A nanobody against a fungal ABM domain

A glutamate on one strand of the target, set among leucines, an isoleucine and aromatic rings, was the most distinctive residue of this site, offering a hydrogen bond in an otherwise oily pocket. The target was an ABM domain-containing protein from leotiomyceta, possibly just one domain of it, and the binder was a nanobody.

Target sequence: MASLHITWHFAPEHVPTFYEALRPLHEKLVQEKECLYFNVYDIMQQPGVVRLVEIWDCDMKWMAEVQSKKDYYAPFFEATKKISLQPQNIEFMKGVGEFRFMRL

Starting nanobody: DVQLVESGGGLVQAGGSLGLSCAASGTISSINLMGWYRQAPGKQREMVATSFFDGSTSYADSAKGRFTISRDNAKNTVYLQMNSLKPEDTAVYYCNYFDLGKYYGPPDYWGQGTQVTVSS

Numbering runs sequentially along each chain, with no antibody scheme. All structures and binding outcomes here were computed, and none was measured.

That glutamate was the target's Glu54. At the start, the binder's CDR3 loop placed Tyr104 in the pocket to hydrogen-bond with it, while CDR1 and CDR2 lay against the target helix bearing Met60, Lys61, Ala64 and Glu65. Each mutant was made from the working design, the best so far, and compared with it.

With I31W, the binder was predicted to bind the target more avidly. Neither isoleucine nor tryptophan at this CDR1 position touched the target steadily, so the contacts did not explain the gain. This mutant became the working design.

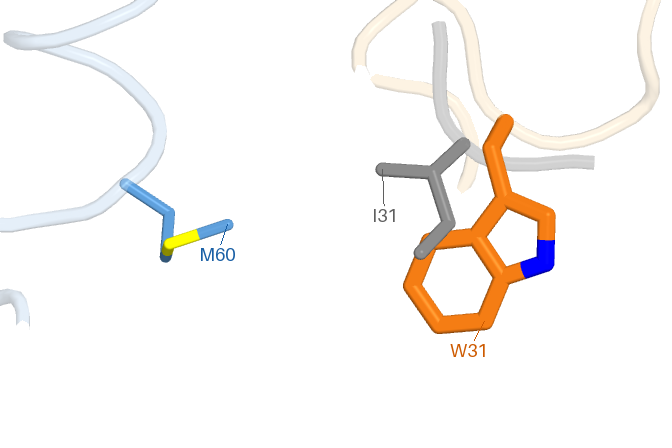
I31W near the target's Met60, with the old side chain gray, the new one orange and target residues blue. Dashes in these pictures mark polar contacts in a single prediction; the description keeps to bonds found in a majority of the models.

With Y103H + Y104F in place, modelled binding improved. The pose shifted, and CDR3 position 104 gave up the pocket and its bond to the target's Glu54. The new phenylalanine lay against the target's Leu4, Met63, Ser68, Tyr73, Phe77 and Phe92, largely where the binder's Tyr103 had been, while His103 met the target's Phe77. The binder's Trp31 now reached the target's Met60 and Phe92. This added nonpolar contact may have offset the lost bond. Both substitutions were kept.

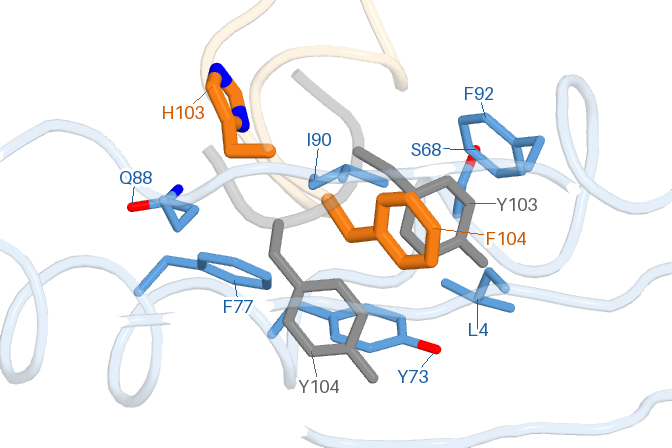
Y103H + Y104F with the target's Tyr73, Phe77 and Phe92.

As a result of F52V + F98R + K102N, predicted affinity rose. In CDR2, the smaller Val52 kept the target's Ala64 but released Met60, which the binder's Phe53 and Asp54 took up. In CDR3, Asn102 preserved a backbone hydrogen bond to the target's Gln88, and Arg98 lay against the target's Lys69 despite their like charges. No single substitution could be credited, and all three were carried forward.

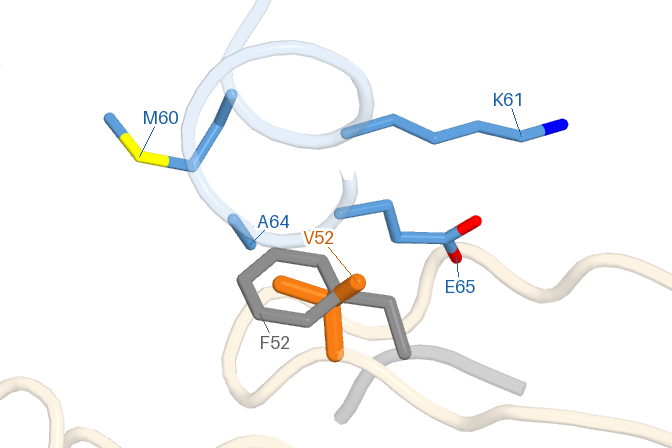
F52V with the target's Met60, Lys61, Ala64 and Glu65.

With L33E + S58Y + G101Y, the binder was expected to bind far less avidly. No reliable pose emerged. The binder's Leu33 and Ser58 had both touched the target's Glu65, and Gly101 had paired backbones with the target's Ile90. An acid beside Glu65 or crowding by either tyrosine could have been responsible.

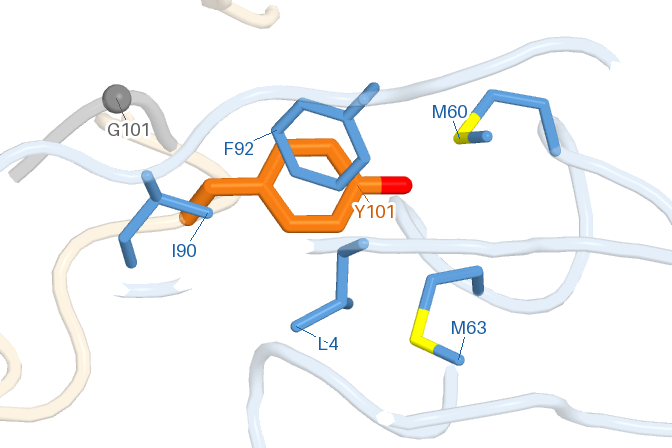
G101Y laid onto the earlier pose, near the target's Ile90 and Phe92.

With L33I + F53A in place, modelled binding was much weaker. CDR1 position 33 moved from the target's Glu65 to Ala64, and alanine at 53 lost the ring's contacts with the target's Met60 and Phe92. Uncovering that hydrophobic patch was a plausible cost.

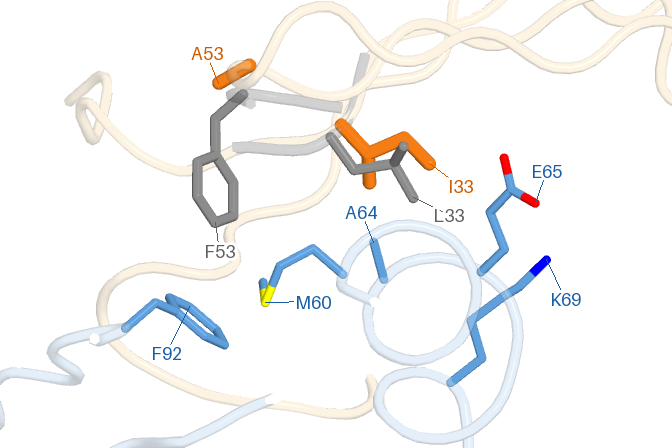
L33I + F53A with the target's Met60, Ala64, Glu65 and Phe92.

As a result of H103L, predicted affinity fell sharply. Histidine had rested on the target's Phe77, whereas leucine left the complex without a dependable pose. This lone substitution suggested that hydrophobicity was not enough here, and that a flat ring or polar group mattered.

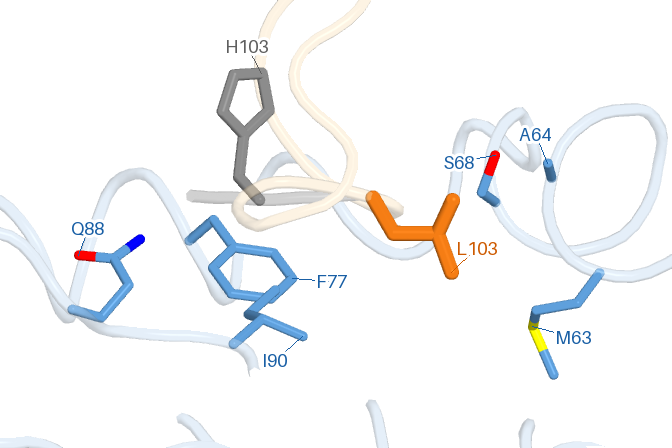
H103L laid onto the earlier pose, near the target's Phe77 and Gln88.

With S30K + H103Y, the binder was predicted to bind more avidly. CDR1 position 30 made no steady contact before or after. The binder's Tyr103, however, entered the pocket among the target's Leu4, Ile6, Leu25, Leu52, Tyr73 and Phe76, and hydrogen-bonded to Glu54. A tyrosine can bury its ring while its hydroxyl satisfies an acid, and with the binder's Phe104 alongside, both the pocket and the neighboring surface were covered. That was the likely explanation, though Lys30 was never tested alone. The pair joined the working design.

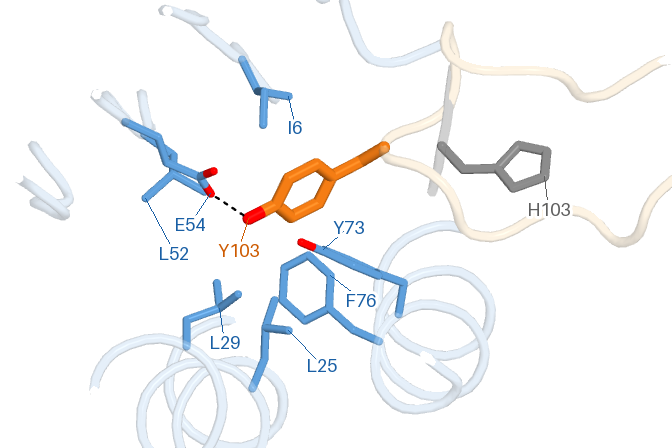
H103Y with the target's Ile6, Leu25, Leu52, Glu54, Tyr73 and Phe76.

With Y103W + G105I in place, modelled binding was far poorer. Tryptophan stayed outside the pocket, on the target's Met63, Ser68, Tyr73, Phe77 and Phe92, and the Glu54 bond was lost. Isoleucine gained no steady contact where the binder's Gly105 had grazed the target. The larger ring may have fitted the pocket badly.

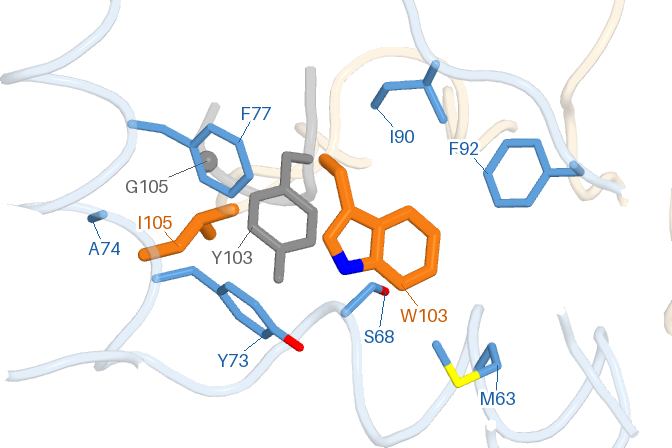
Y103W + G105I with the target's Met63, Tyr73, Ala74 and Phe77.

As a result of S56K + Y103R, predicted affinity dropped steeply. No trustworthy pose was found. Arginine could in principle pair with the target's Glu54, but might have suited its oily surroundings poorly. Lysine also put a positive charge where the binder's Ser56 had brushed the target's Lys61.

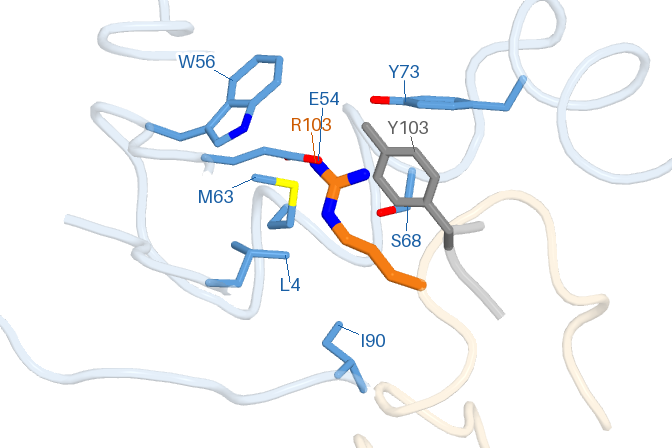
Y103R with the target's Leu4, Glu54 and Tyr73.

With Y103L, the binder was expected to bind much less avidly. The pose shifted, and leucine settled on the target's Met63, Ala64, Ser68 and Phe92, away from the pocket. This substitution isolated the value of the tyrosine, whose reach and hydroxyl leucine presumably could not replace.

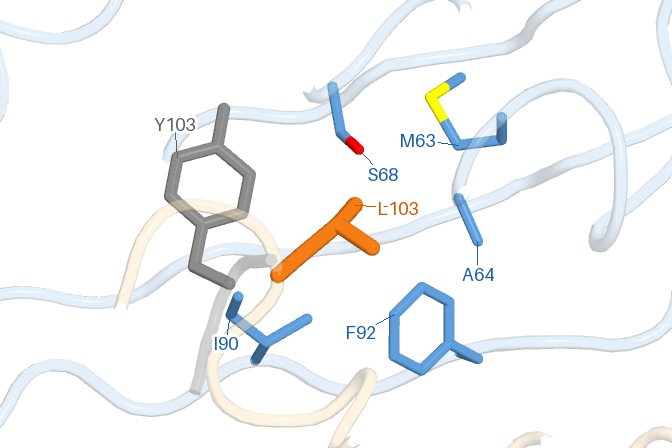
Y103L with the target's Met63, Ala64 and Phe92, the old binder laid onto the new pose.

With L100V + G101H in place, modelled binding weakened greatly. In CDR3, valine retained leucine's contacts with the target's Ala64 and Phe92. Histidine also touched Phe92 but lost the glycine's backbone bond to the target's Gln88, and the binder's Asn102, Tyr103 and Phe104 each shed a contact. The loop may have needed glycine's flexibility.

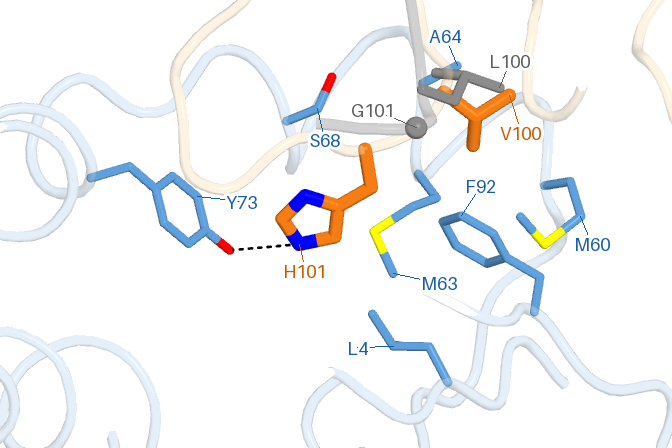
L100V + G101H with the target's Ala64 and Phe92, the old binder laid onto the new pose.

As a result of L100K + G101Y, predicted affinity declined steeply. The pose could not be placed with confidence. Lysine brought a charge to a position that had lain on the target's nonpolar Ala64 and Phe92, and tyrosine added bulk at the glycine, so either could have disrupted the fit.

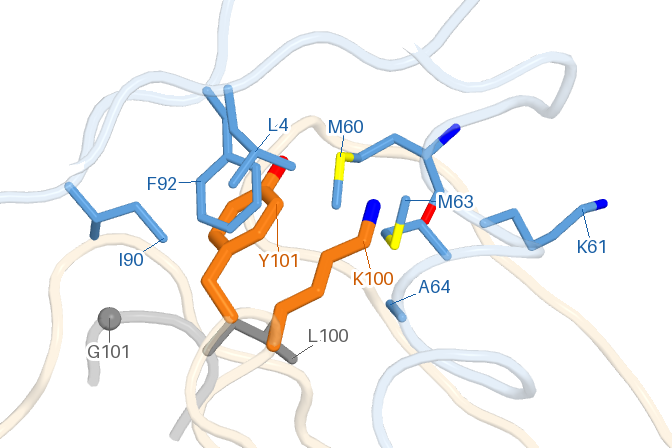
L100K + G101Y laid onto the earlier pose, near the target's Ala64, Ile90 and Phe92.

With L33R + Y103D, the binder was predicted to bind far less avidly. Arginine formed a salt bridge with the target's Glu65 but lost Ala64, and aspartate abandoned the pocket for the target's Phe77 and a salt bridge with Lys81. The new charge pairs apparently could not repay the loss of a buried tyrosine.

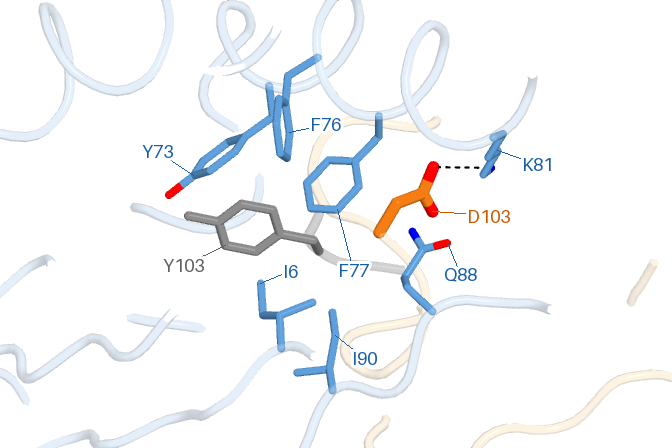
Y103D with the target's Phe76, Phe77 and Lys81.

With V52Y + G101S + Y103F in place, modelled binding was weaker. The pose shifted, Tyr52 moved from the target's Ala64 to Met60 and Lys61, and Ser101 traded the bond to the target's Gln88 for contact with Ile90. Phe103 sat outside the pocket, on the target's Met63, Ser68, Tyr73 and Phe77. This hinted that the hydroxyl helped hold the ring inside, although the other substitutions clouded the comparison.

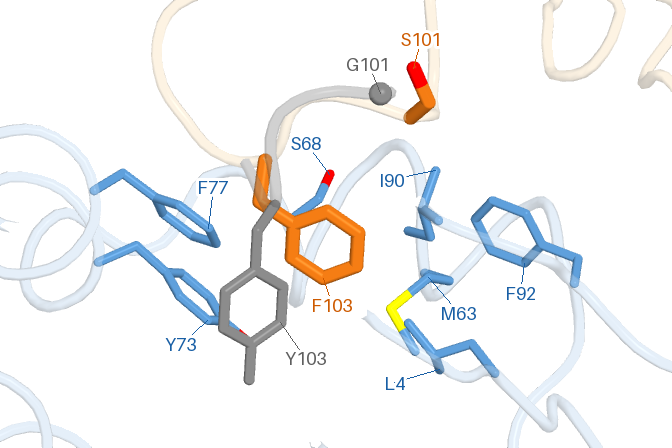
G101S + Y103F with the target's Met63, Tyr73, Phe77 and Ile90.

As a result of D54Q + R98N, predicted affinity fell a long way. No credible pose remained. The binder's Asp54 had touched the target's Met60, and Arg98 its Lys69. Removing a like charge might have been expected to help, and the old contacts offered no clear explanation.

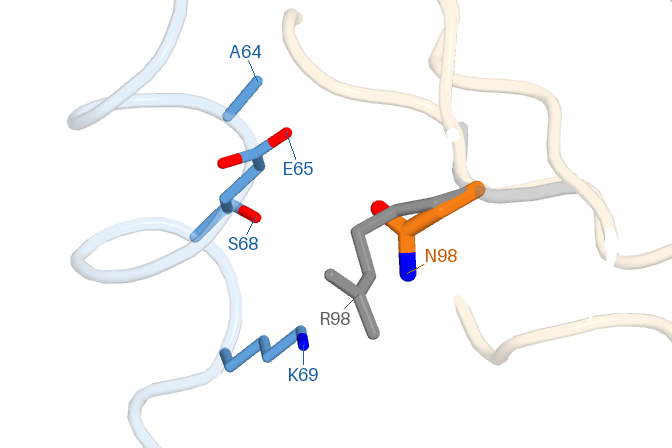
R98N laid onto the earlier pose, near the target's Ser68 and Lys69.

With F53L + D54L, the binder was expected to bind much less avidly. The pose was again uncertain. Both CDR2 residues had touched the target's Met60, and the phenylalanine also Phe92. Leucines should suit such partners, so the ring's shape or the aspartate's influence on the loop may have mattered.

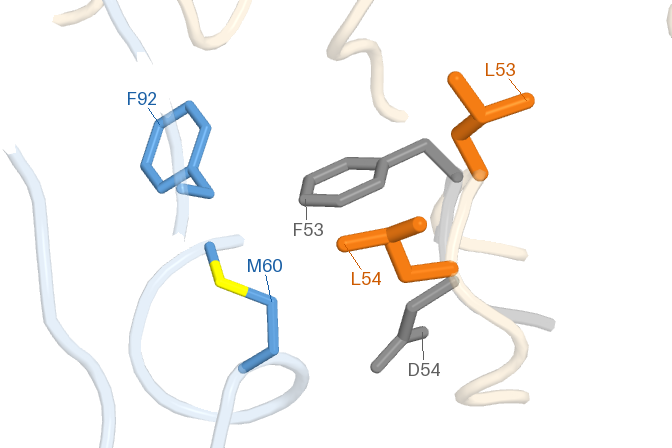
F53L + D54L laid onto the earlier pose, beside the target's Met60 and Phe92.

With W31F + D54M in place, modelled binding was far worse. No well-defined pose resulted. The binder's Trp31 had lain on the target's Ile90 and Phe92 and hydrogen-bonded to the Ile90 backbone, which a phenylalanine side chain cannot do. Losing the binder's Asp54 beside the target's Met60 was an equally possible cause.

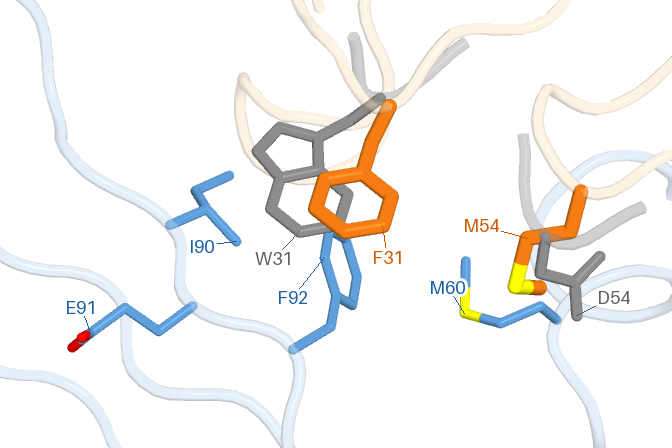
W31F + D54M with the target's Met60, Ile90 and Phe92.

As a result of Y103G + F104P, predicted affinity plunged. Glycine left the pocket empty, and proline kept the target's Ser68 and Tyr73 and gained Phe77 but lost Met63 and Phe92. The binder's bonds to the target's Gln88 also went. Removing both rings probably stripped the interface of its core.

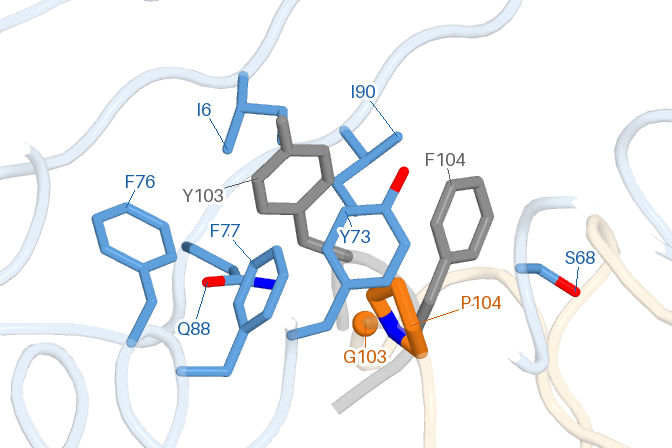
Y103G + F104P with the target's Ser68, Tyr73, Phe76 and Phe77.

With T50K + V52W + N102Q, the binder was predicted to bind far less avidly. In CDR2, lysine replaced a hydrogen bond to the target's Glu65 with a salt bridge, and tryptophan spread from Ala64 onto Lys61 and Glu65. Glutamine lost asparagine's bond to the target's Gln88. The binder's Leu33 also lost its hold on the helix, perhaps crowded out by the larger side chains.

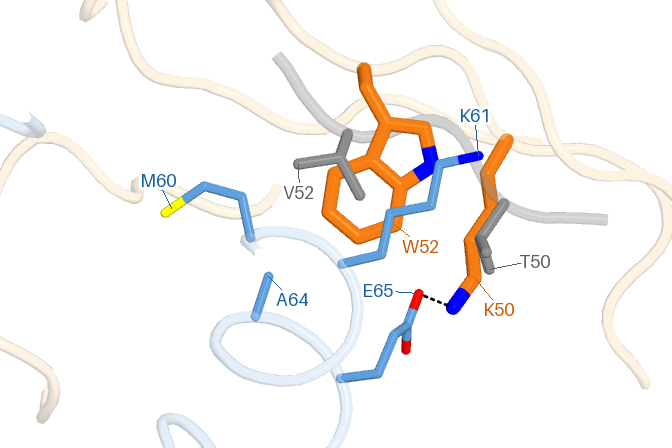
T50K + V52W with the target's Lys61, Ala64 and Glu65.

The best design overall was the working design reached with S30K + H103Y. It differed from the start by S30K + I31W + F52V + F98R + K102N + Y104F, had a confidently modelled interface and was predicted to bind far better.

Final nanobody: DVQLVESGGGLVQAGGSLGLSCAASGTISKWNLMGWYRQAPGKQREMVATSVFDGSTSYADSAKGRFTISRDNAKNTVYLQMNSLKPEDTAVYYCNYRDLGNYFGPPDYWGQGTQVTVSS

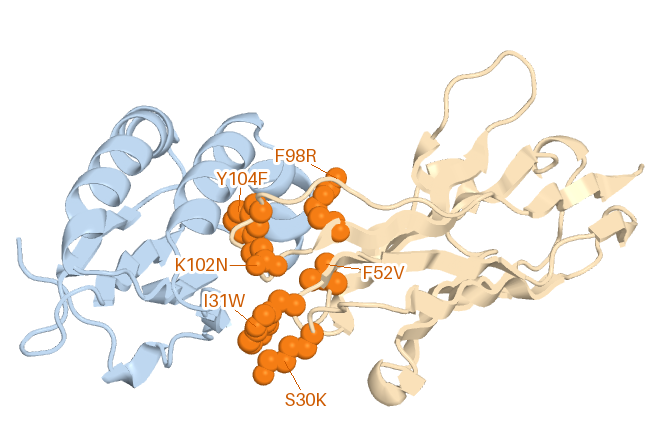
The final complex, target pale blue and binder pale orange, with side chains that differ from the start as orange spheres.

The predictions favored, above all, a tyrosine at binder position 103, filling the hydrophobic pocket and bonding to the target's Glu54, with a phenylalanine at 104 covering the target's Met63, Tyr73 and Phe92. Around them, they favored the binder's Trp31, Phe53 and Leu100 on the nonpolar surface near the target's Phe92, and Gly101 and Asn102 for bonds to its Gln88. Along the target's Ala64 and Glu65, the preferred binder residues were modest in size: Leu33, Val52 and the hydrogen-bonding Thr50 and Ser58.

The predictions argued against replacing Tyr103, adding a side chain at 101, changing the binder's Asp54, or giving up close packing for salt bridges. Apart from the tyrosine, those warnings came from combined substitutions and were correspondingly less certain.